Side-chain substitutions in a nanobody against a STAS domain protein

The target is a STAS domain-containing protein from Alicyclobacillaceae.

Target sequence: MSLSVQVTQASPQSAVVKVEGEVDIFTVDHLLAAIEKCNAKTIVLNCEGLVFIDSTGIGLLLRKMVELKEQGINVTFDSVPEPIDAILDEMGIYEILDELNGR

Starting nanobody, numbered sequentially along the chain: QVQLVESVGGLVQPGDSLRLSCAASGPTFLIRNMAWFRQVPGKEREFVSHIKWSGRTNYADSVEGRFTISRDSAKRTVYLQMNTLAPEDTAAYYCAASWSYTKPYYPLDGYDSWGQGTLVTVSS

A model of the two together, with the target as the first chain:
């Protein structure tokens, strides 16, 4: 039940948020706060270190992503480990992401 | 814009191996999938192989067991190892990338960016 978040400015318009550990109701606010502090139009969530995410964590994250999209800020997932990828796929999250991106 | 550049192909003998690479540049964080297609002049471009950014792969029946797709996700580069090449593998090979999480991997219209193609000739 721990989460580590590291923000790196990749370019003037892009930031990378590296996520390590677990995203759930107890930790997700830490991730959301880091995303909100990014001063960028594109935010890439580097999920290489993500070992767990539950429906509450992803639900709150998705709500934030919709909110930011309305402000012209795009948040995307990158480097999602296969176990997490399978969970997100099964939950229908990728269909939601494609719709959010206008695909 | 995402740009894709294939390595130089070549002329080889039946039974030879050849490795193609495709390097992506630009806003590569958009890439969710990469694939290889091929086209014999006068025919439709056809699916060869596909790799999801999570690592899962798919192959056309005609190349399965002989071709292997792999990636270097840090560099956003994809490779196609082609073994036991036969004259019917002669074609222009195209690298493709998709920004969609959910579109099927085999149709041409599932891909958002394409390389210029590279010719592989297997002598008869």
């Amino acid at each position: 039940m721990s989460l580590s978040v590291q923000v790196t400015q990749a370019s003037p318009q892009s930031a990378v948020v590296k996520v390590e550990g677990e995203v759930d109701i107890f930790t997700v606010d830490h991730l959301l706060a880091a995303i909100e502090k990014c001063n960028a139009k594109t935010i890439v969530l580097n999920c290489e270190g993500l070992v767990f995410i539950d429906s509450t964590g992803i639900g709150l994250l998705l709500r934030k992503m919709v909110e930011l999209k309305e402000q012209g800020i795009n948040v995307t997932f990158d480097s999602v480990p296969e176990p997490i990828d399978a969970i997100l796929d099964e939950m229908g999250i990728y269909e939601i992401l494609d719709e959010l991106n206008g695909r | 814009q995402v740009q894709l550049v294939e390595s130089v192909g070549g002329l080889v003998q039946p039974g030879d191996s050849l490795r193609l690479s495709c390097a992506a540049s630009g806003p590569t964080f958009l890439i969710r999938n990469m694939a290889w297609f091929r086209q014999v002049p006068g025919k439709e471009r056809e699916f060869v192989s596909h790799i999801k950014w999570s690592g899962r792969t798919n192959y056309a029946d005609s190349v399965e067991g002989r071709f292997t797709i792999s990636r270097d996700s840090a560099k956003r580069t994809v490779y196609l190892q082609m073994n036991t090449l036969a004259p019917e593998d002669t074609a222009a090979y195209y690298c493709a990338a998709s920004w969609s999480y959910t579109k099927p991997y085999y149709p041409l219209d599932g891909y958002d960016s394409w390389g210029q193609g590279t010719l592989v000739t297997v002598s008869s």

All structures and binding effects here are computed rather than measured, and the predictions may be mistaken.

The first trial changes Phe29 to Tyr in the binder's CDR1, which seems to help predicted binding. Phenylalanine rests on the target's strand residues Thr42 and Val44. Tyrosine keeps that footing and extends it to Thr76 and Asp78, plausibly because a hydroxyl-tipped ring suits a surface that is both greasy and polar. Although the binder's Trp53 loses its packing on target Phe77, Asp78 and Val80, the variant becomes the incumbent, the best design so far.

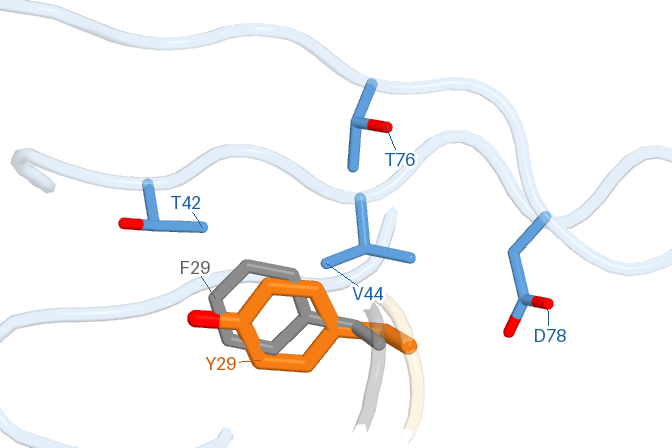
Phe29 to Tyr beside target Thr42, Val44, Thr76 and Asp78, with the old side chain gray, the new one orange and the target's residues blue. In every panel, a dashed line is a polar contact in that particular model; the discussion ignores those that don't recur across predictions.

Next comes Trp53 to Tyr in CDR2, and modelled binding is far weaker than the incumbent's. The tryptophan has no steady hold on the target at this stage, yet with tyrosine the complex cannot be placed reliably. The contacts do not explain the loss, and Trp53 stays.

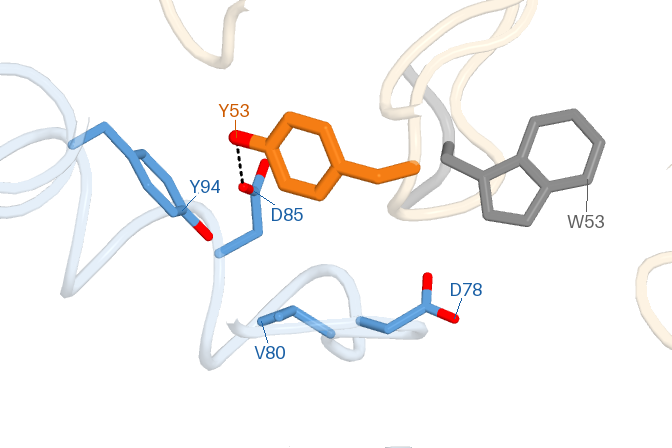
Trp53 to Tyr, with target Asp78, Val80, Asp85 and Tyr94.

The Tyr101 to Met variant, altered in CDR3, looks like a large step backward in the prediction. Tyrosine lies against the target's helical residues Tyr94, Leu97 and Asp98, and its backbone hydrogen-bonds to Asp98. Methionine yields no dependable pose. A flexible chain, though hydrophobic, is probably a poor substitute for a broad, rigid ring.

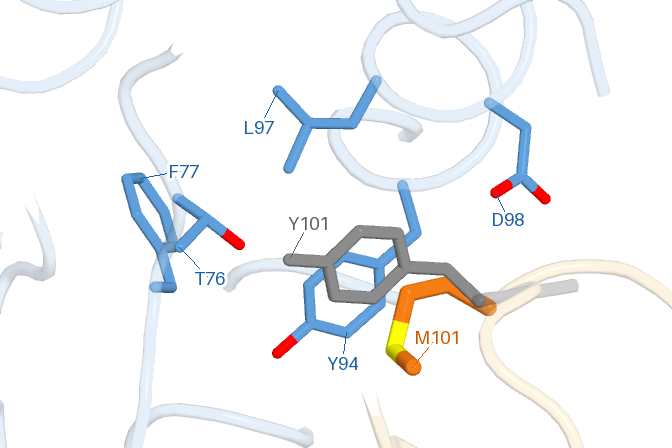
Tyr101 to Met laid onto the earlier design's pose, near target Phe77, Tyr94, Leu97 and Asp98.

Combining Tyr29 to Trp with Tyr101 to Leu appears to hurt predicted binding badly. The pair replaces both the ring on the target's strands and the ring beside its Tyr94 and Leu97, and no trustworthy arrangement emerges. Neither substitution can be blamed alone, though the result agrees with a need for tyrosine at binder position 101.

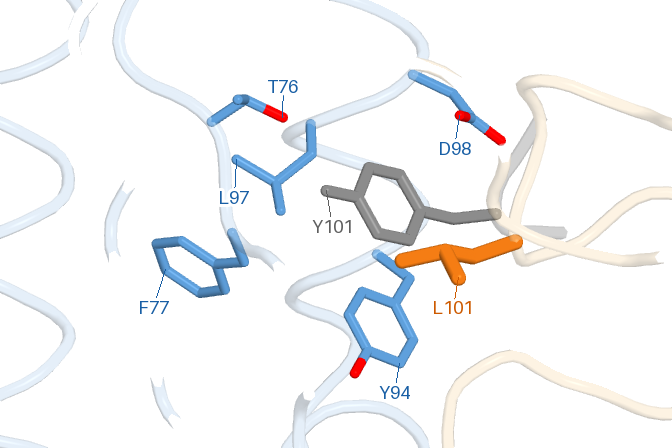
Tyr101 to Leu laid onto the earlier design's pose, near target Phe77, Tyr94, Leu97 and Asp98.

With Arg32 to Lys in CDR1, computed binding is far stronger than the incumbent's. Arginine hydrogen-bonds to target Thr76. Lysine keeps that bond and also reaches the backbone of target Phe77, as the binder's Tyr101 now does too. The charge is unchanged, so the likely advantage is shape: a compact amino group may fit against the strand better than a wide guanidinium. Lys32 joins Tyr29 in the incumbent.

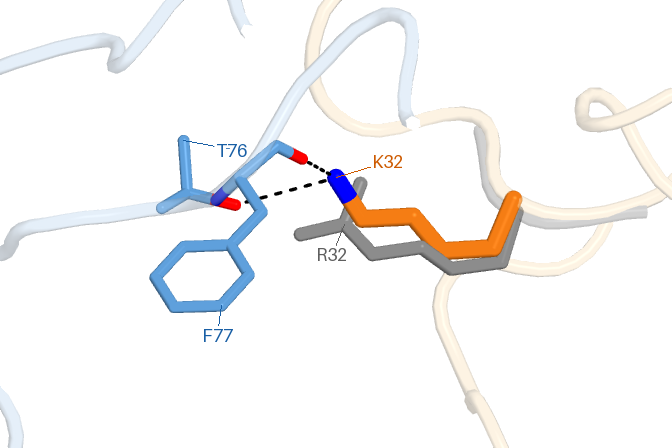
Arg32 to Lys, with target Thr76 and Phe77.

Asp112 to Gln, in CDR3, looks like a setback in the model. Aspartate forms a salt bridge with Arg103 at the target's C-terminus, whereas neutral glutamine finds no lasting partner. The binder's Lys52 also stops packing on target Asp85. Loss of the charge pair is the simplest explanation, and Asp112 is retained.

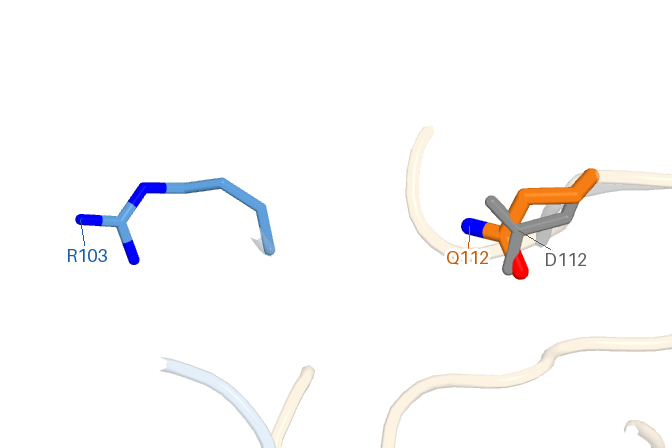
Asp112 to Gln, with target Arg103.

The joint substitution of Arg56 to Phe in CDR2 and Tyr101 to Arg seems to do severe harm to predicted binding. Arg56 only grazes target Glu82 and Asp89, while Tyr101 has extensive packing and its hydrogen bond to the Phe77 backbone. The variant has no credible pose. Putting a charge beside target Tyr94 and Leu97 is the likelier cause, but the trial cannot separate the two changes.

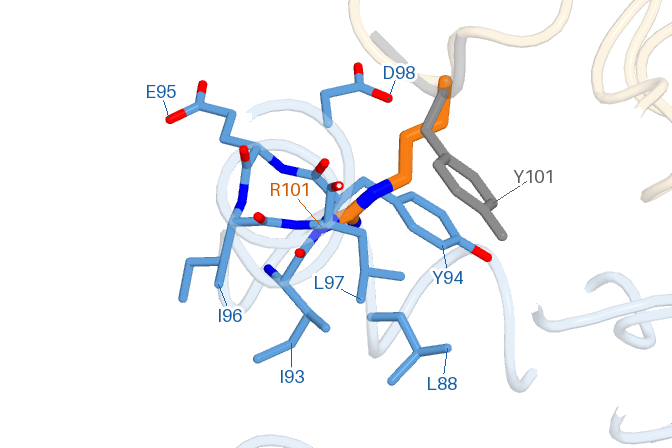
Tyr101 to Arg laid onto the earlier design's pose, near target Tyr94, Glu95, Leu97 and Asp98.

For Ser100 to Tyr in CDR3, expected binding falls far below the incumbent's. Serine hydrogen-bonds to target Asp98, whereas tyrosine merely leans on Asp98 and Arg103. The salt bridge from binder Asp112 to Arg103 disappears, as does the packing of binder Lys52 on Asp85. The ring seems to displace specific polar interactions worth more than the surface it adds.

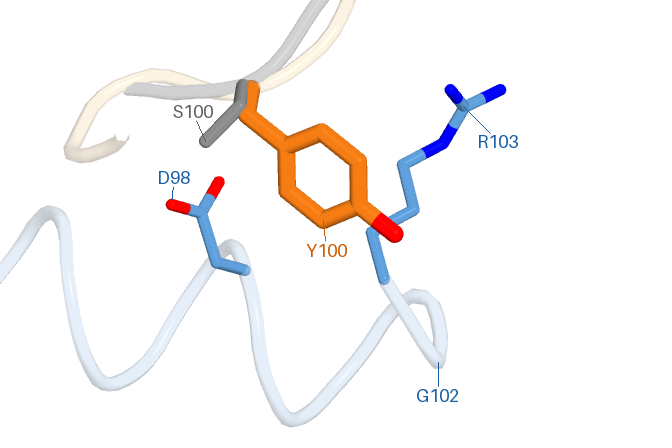
Ser100 to Tyr, with target Asp98, Gly102 and Arg103.

The Asp112 to Asn variant looks like a step backward in predicted affinity. Asparagine has nearly the shape of aspartate, yet the salt bridge to target Arg103 goes and nothing steady replaces it. Together with the glutamine result, this suggests that the negative charge itself matters.

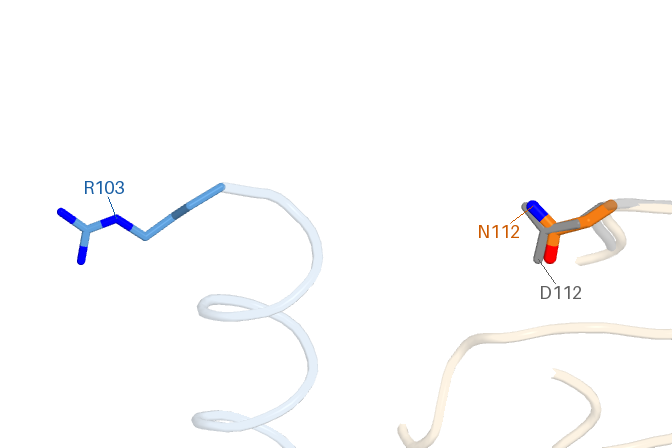
Asp112 to Asn, with target Arg103.

Ser100 to Asn seems to hurt modelled binding. The binder gives up its hydrogen bond from this position to target Asp98 and forms one to Arg103 instead. The exchange is apparently unequal, perhaps because a helical aspartate is a steadier partner than a flexible terminal arginine.

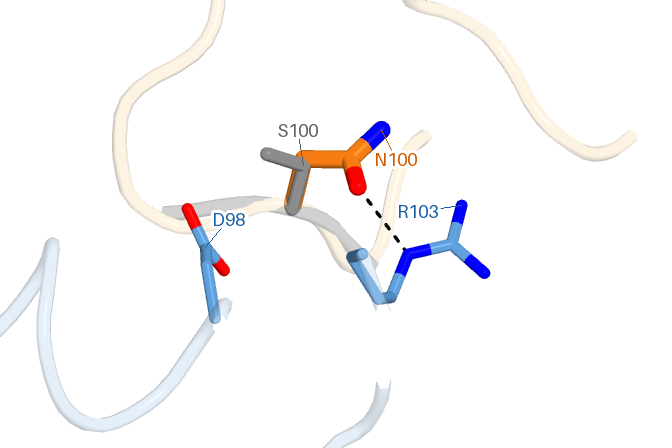
Ser100 to Asn, with target Asp98 and Arg103.

In the Tyr29 to Glu variant, predicted binding is weaker than in the incumbent. Glutamate still meets target Val44 and Asp78 but leaves Thr42 and Thr76. Elsewhere, binder Trp99 settles on target Arg103 while binder Lys52 slips off Asp85. Glutamate covers less of the strands and brings a negative charge near Asp78, either of which could account for the decline.

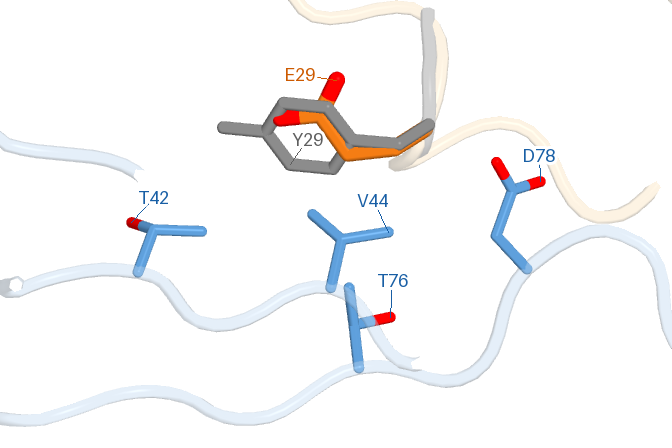
Tyr29 to Glu, with target Thr42, Val44, Thr76 and Asp78.

Changing Ser54 to Gly and Arg56 to Glu together in CDR2 looks, by computation, like a loss. Serine packs on and hydrogen-bonds to target Asp85, while glycine only brushes Asp85 and Glu82. Glutamate loses even arginine's faint contact with this acidic patch. Binder Lys52 gains a salt bridge to target Asp89, but Tyr101 loses its bond to the target's Phe77 backbone. Removing a donor and adding an acid may both be unsuitable here, though their shares are unknown.

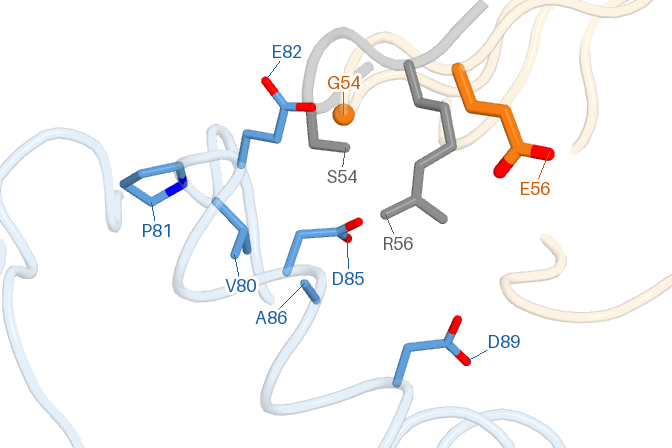
Ser54 to Gly and Arg56 to Glu, near target Glu82, Asp85 and Asp89.

Tyr29 to His appears to hurt predicted binding greatly. Of the strand surface that tyrosine covers, histidine keeps only target Val44. As with glutamate, binder Trp99 picks up target Arg103 and binder Lys52 loses its packing on Asp85. Aromatic character alone seems insufficient, and the smaller, more polar ring probably cannot span the patch.

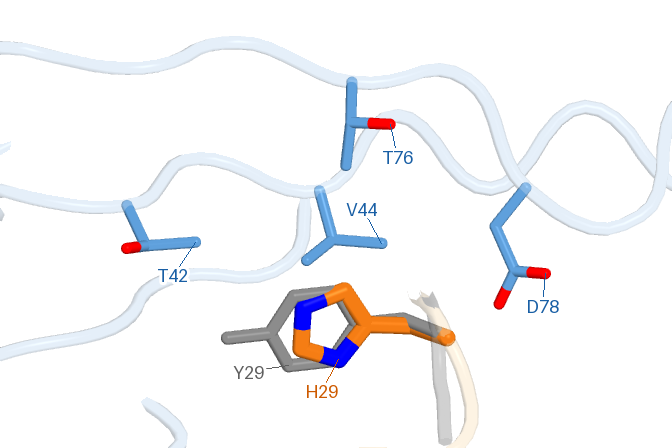
Tyr29 to His, with target Thr42, Val44, Thr76 and Asp78.

When the substitution is Ser100 to Val, modelled binding is weaker than the incumbent's. Valine packs against target Arg103 but has no hydroxyl to offer Asp98. Tyrosine, asparagine and valine all forfeit that hydrogen bond, which points to it as the reason serine is preferred.

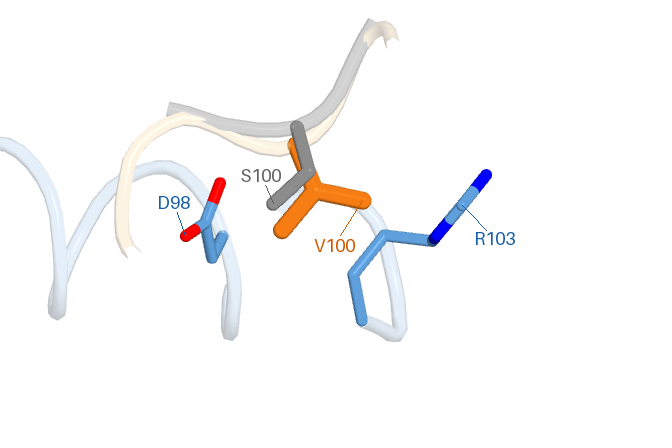
Ser100 to Val, with target Asp98 and Arg103.

The variant pairing Trp53 to Leu with Asp112 to Asn looks like a step down in the prediction. Tryptophan now skims target Asp78, and leucine makes only glancing contact with Phe77, Asp78 and Val80. The salt bridge to target Arg103 is lost, along with binder Lys52's packing on Asp85. Since Asn112 is unfavorable by itself, the result says little about leucine.

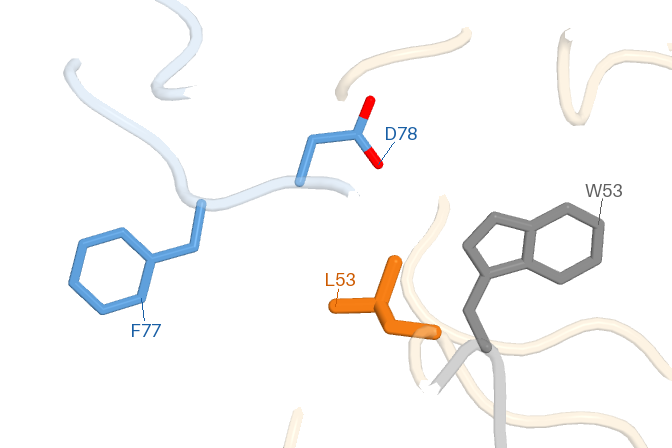
Trp53 to Leu, with target Phe77 and Asp78.

Tyr101 to Glu seems to damage computed binding heavily. Glutamate keeps the backbone hydrogen bond to target Asp98 and some contact with Tyr94, but loses the packing on Leu97 and Asp98 and the bond to the Phe77 backbone. Its charge also lies close to target Asp85. Binder Trp99 gains contact with target Arg103 as Asp112 loses its salt bridge there. Charge repulsion probably compounds the loss of the ring.

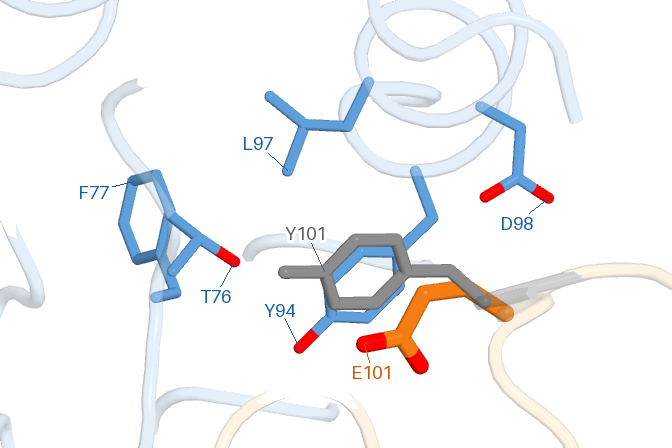
Tyr101 to Glu, with target Thr76, Phe77, Tyr94, Leu97 and Asp98.

With Trp53 to Phe and, in CDR3, Thr102 to Ser, predicted binding is stronger than the incumbent's. Where tryptophan only skims target Asp78, phenylalanine packs on Asp78, Val80 and Tyr94, and binder Tyr101 gains packing on target Phe77. Serine preserves threonine's contacts with target Tyr94 and Glu95 and its side-chain and backbone hydrogen bonds to Asp98. The contacts hint that a compact ring without tyrosine's hydroxyl seats better at position 53, but neither substitution is tested alone. Both enter the incumbent.

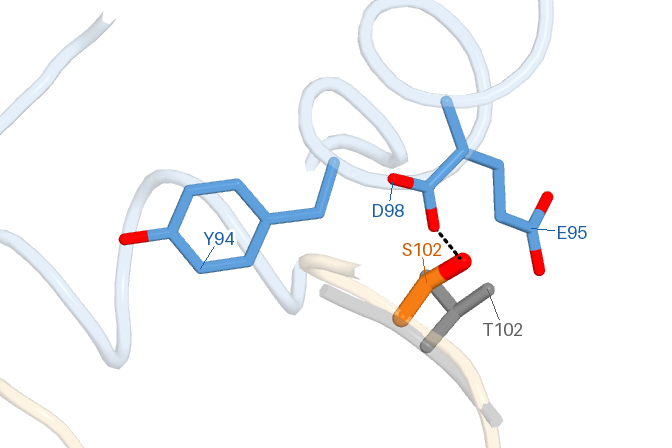
Thr102 to Ser, with target Tyr94, Glu95 and Asp98.

The Ser102 to His variant looks like a step backward in modelled binding. Histidine keeps the packing and the backbone bond, but trades the side-chain hydrogen bond to target Asp98 for one to Glu95. Binder Ser100 likewise leaves Asp98, for target Arg103. In CDR2, Phe53 shifts from target Asp78 to Phe77, and Ser54 loses contact with target Glu82. The bulkier residue appears to unsettle the bonding around Asp98, so serine stays.

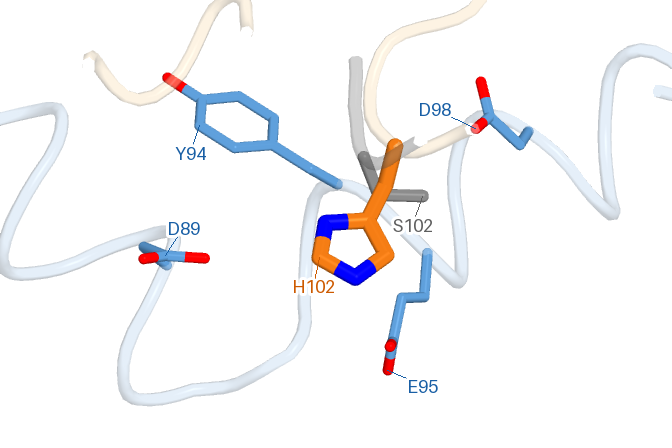
Ser102 to His, with target Asp89, Tyr94, Glu95 and Asp98.

The best design overall carries Phe29 to Tyr, Arg32 to Lys, Trp53 to Phe and Thr102 to Ser. It is predicted to bind far better than the starting nanobody, and its interface is modelled with confidence.

Final sequence: QVQLVESVGGLVQPGDSLRLSCAASGPTYLIKNMAWFRQVPGKEREFVSHIKFSGRTNYADSVEGRFTISRDSAKRTVYLQMNTLAPEDTAAYYCAASWSYSKPYYPLDGYDSWGQGTLVTVSS

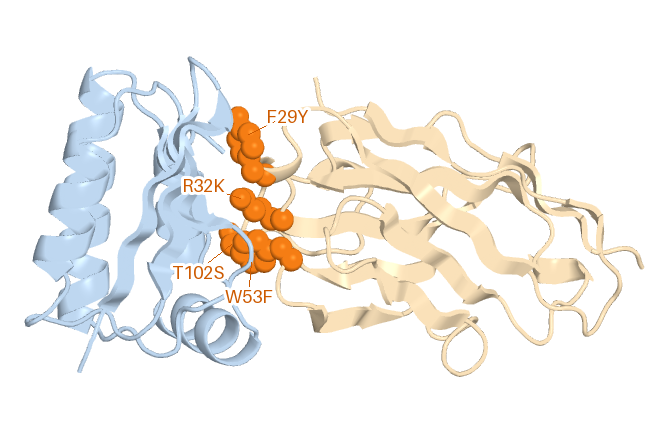
The whole final complex, with the target pale blue, the binder pale orange and the side chains that differ from the start as orange spheres.

Against this target, the predictions favor a binder centered on Tyr101, whose ring packs on target Phe77, Tyr94 and Leu97 and which hydrogen-bonds to Thr76 and the Phe77 backbone. Small hydroxyl side chains should flank it, with serine at positions 100 and 102, so that they and the CDR3 backbone can bond to target Asp98. On the target's strands, the models prefer tyrosine at binder position 29, over Thr42 and Val44, and lysine at 32, reaching Thr76 and the Phe77 backbone. Phenylalanine at 53, favored in company with Ser102, covers target Asp78, Val80 and Tyr94.

Around these, the predictions favor complementary charges and hydrogen-bond donors. Binder Lys52, Ser54 and Arg56 meet the acidic Glu82 and Asp85 of the target, and binder Asp112 pairs with target Arg103. They disfavor replacing Tyr101, enlarging Ser100, histidine at 102, histidine or glutamate at 29, tyrosine at 53, neutralizing Asp112 and bringing new acids near the target's own. Every substitution retained is a conservative one that keeps the original chemical class and adjusts the fit.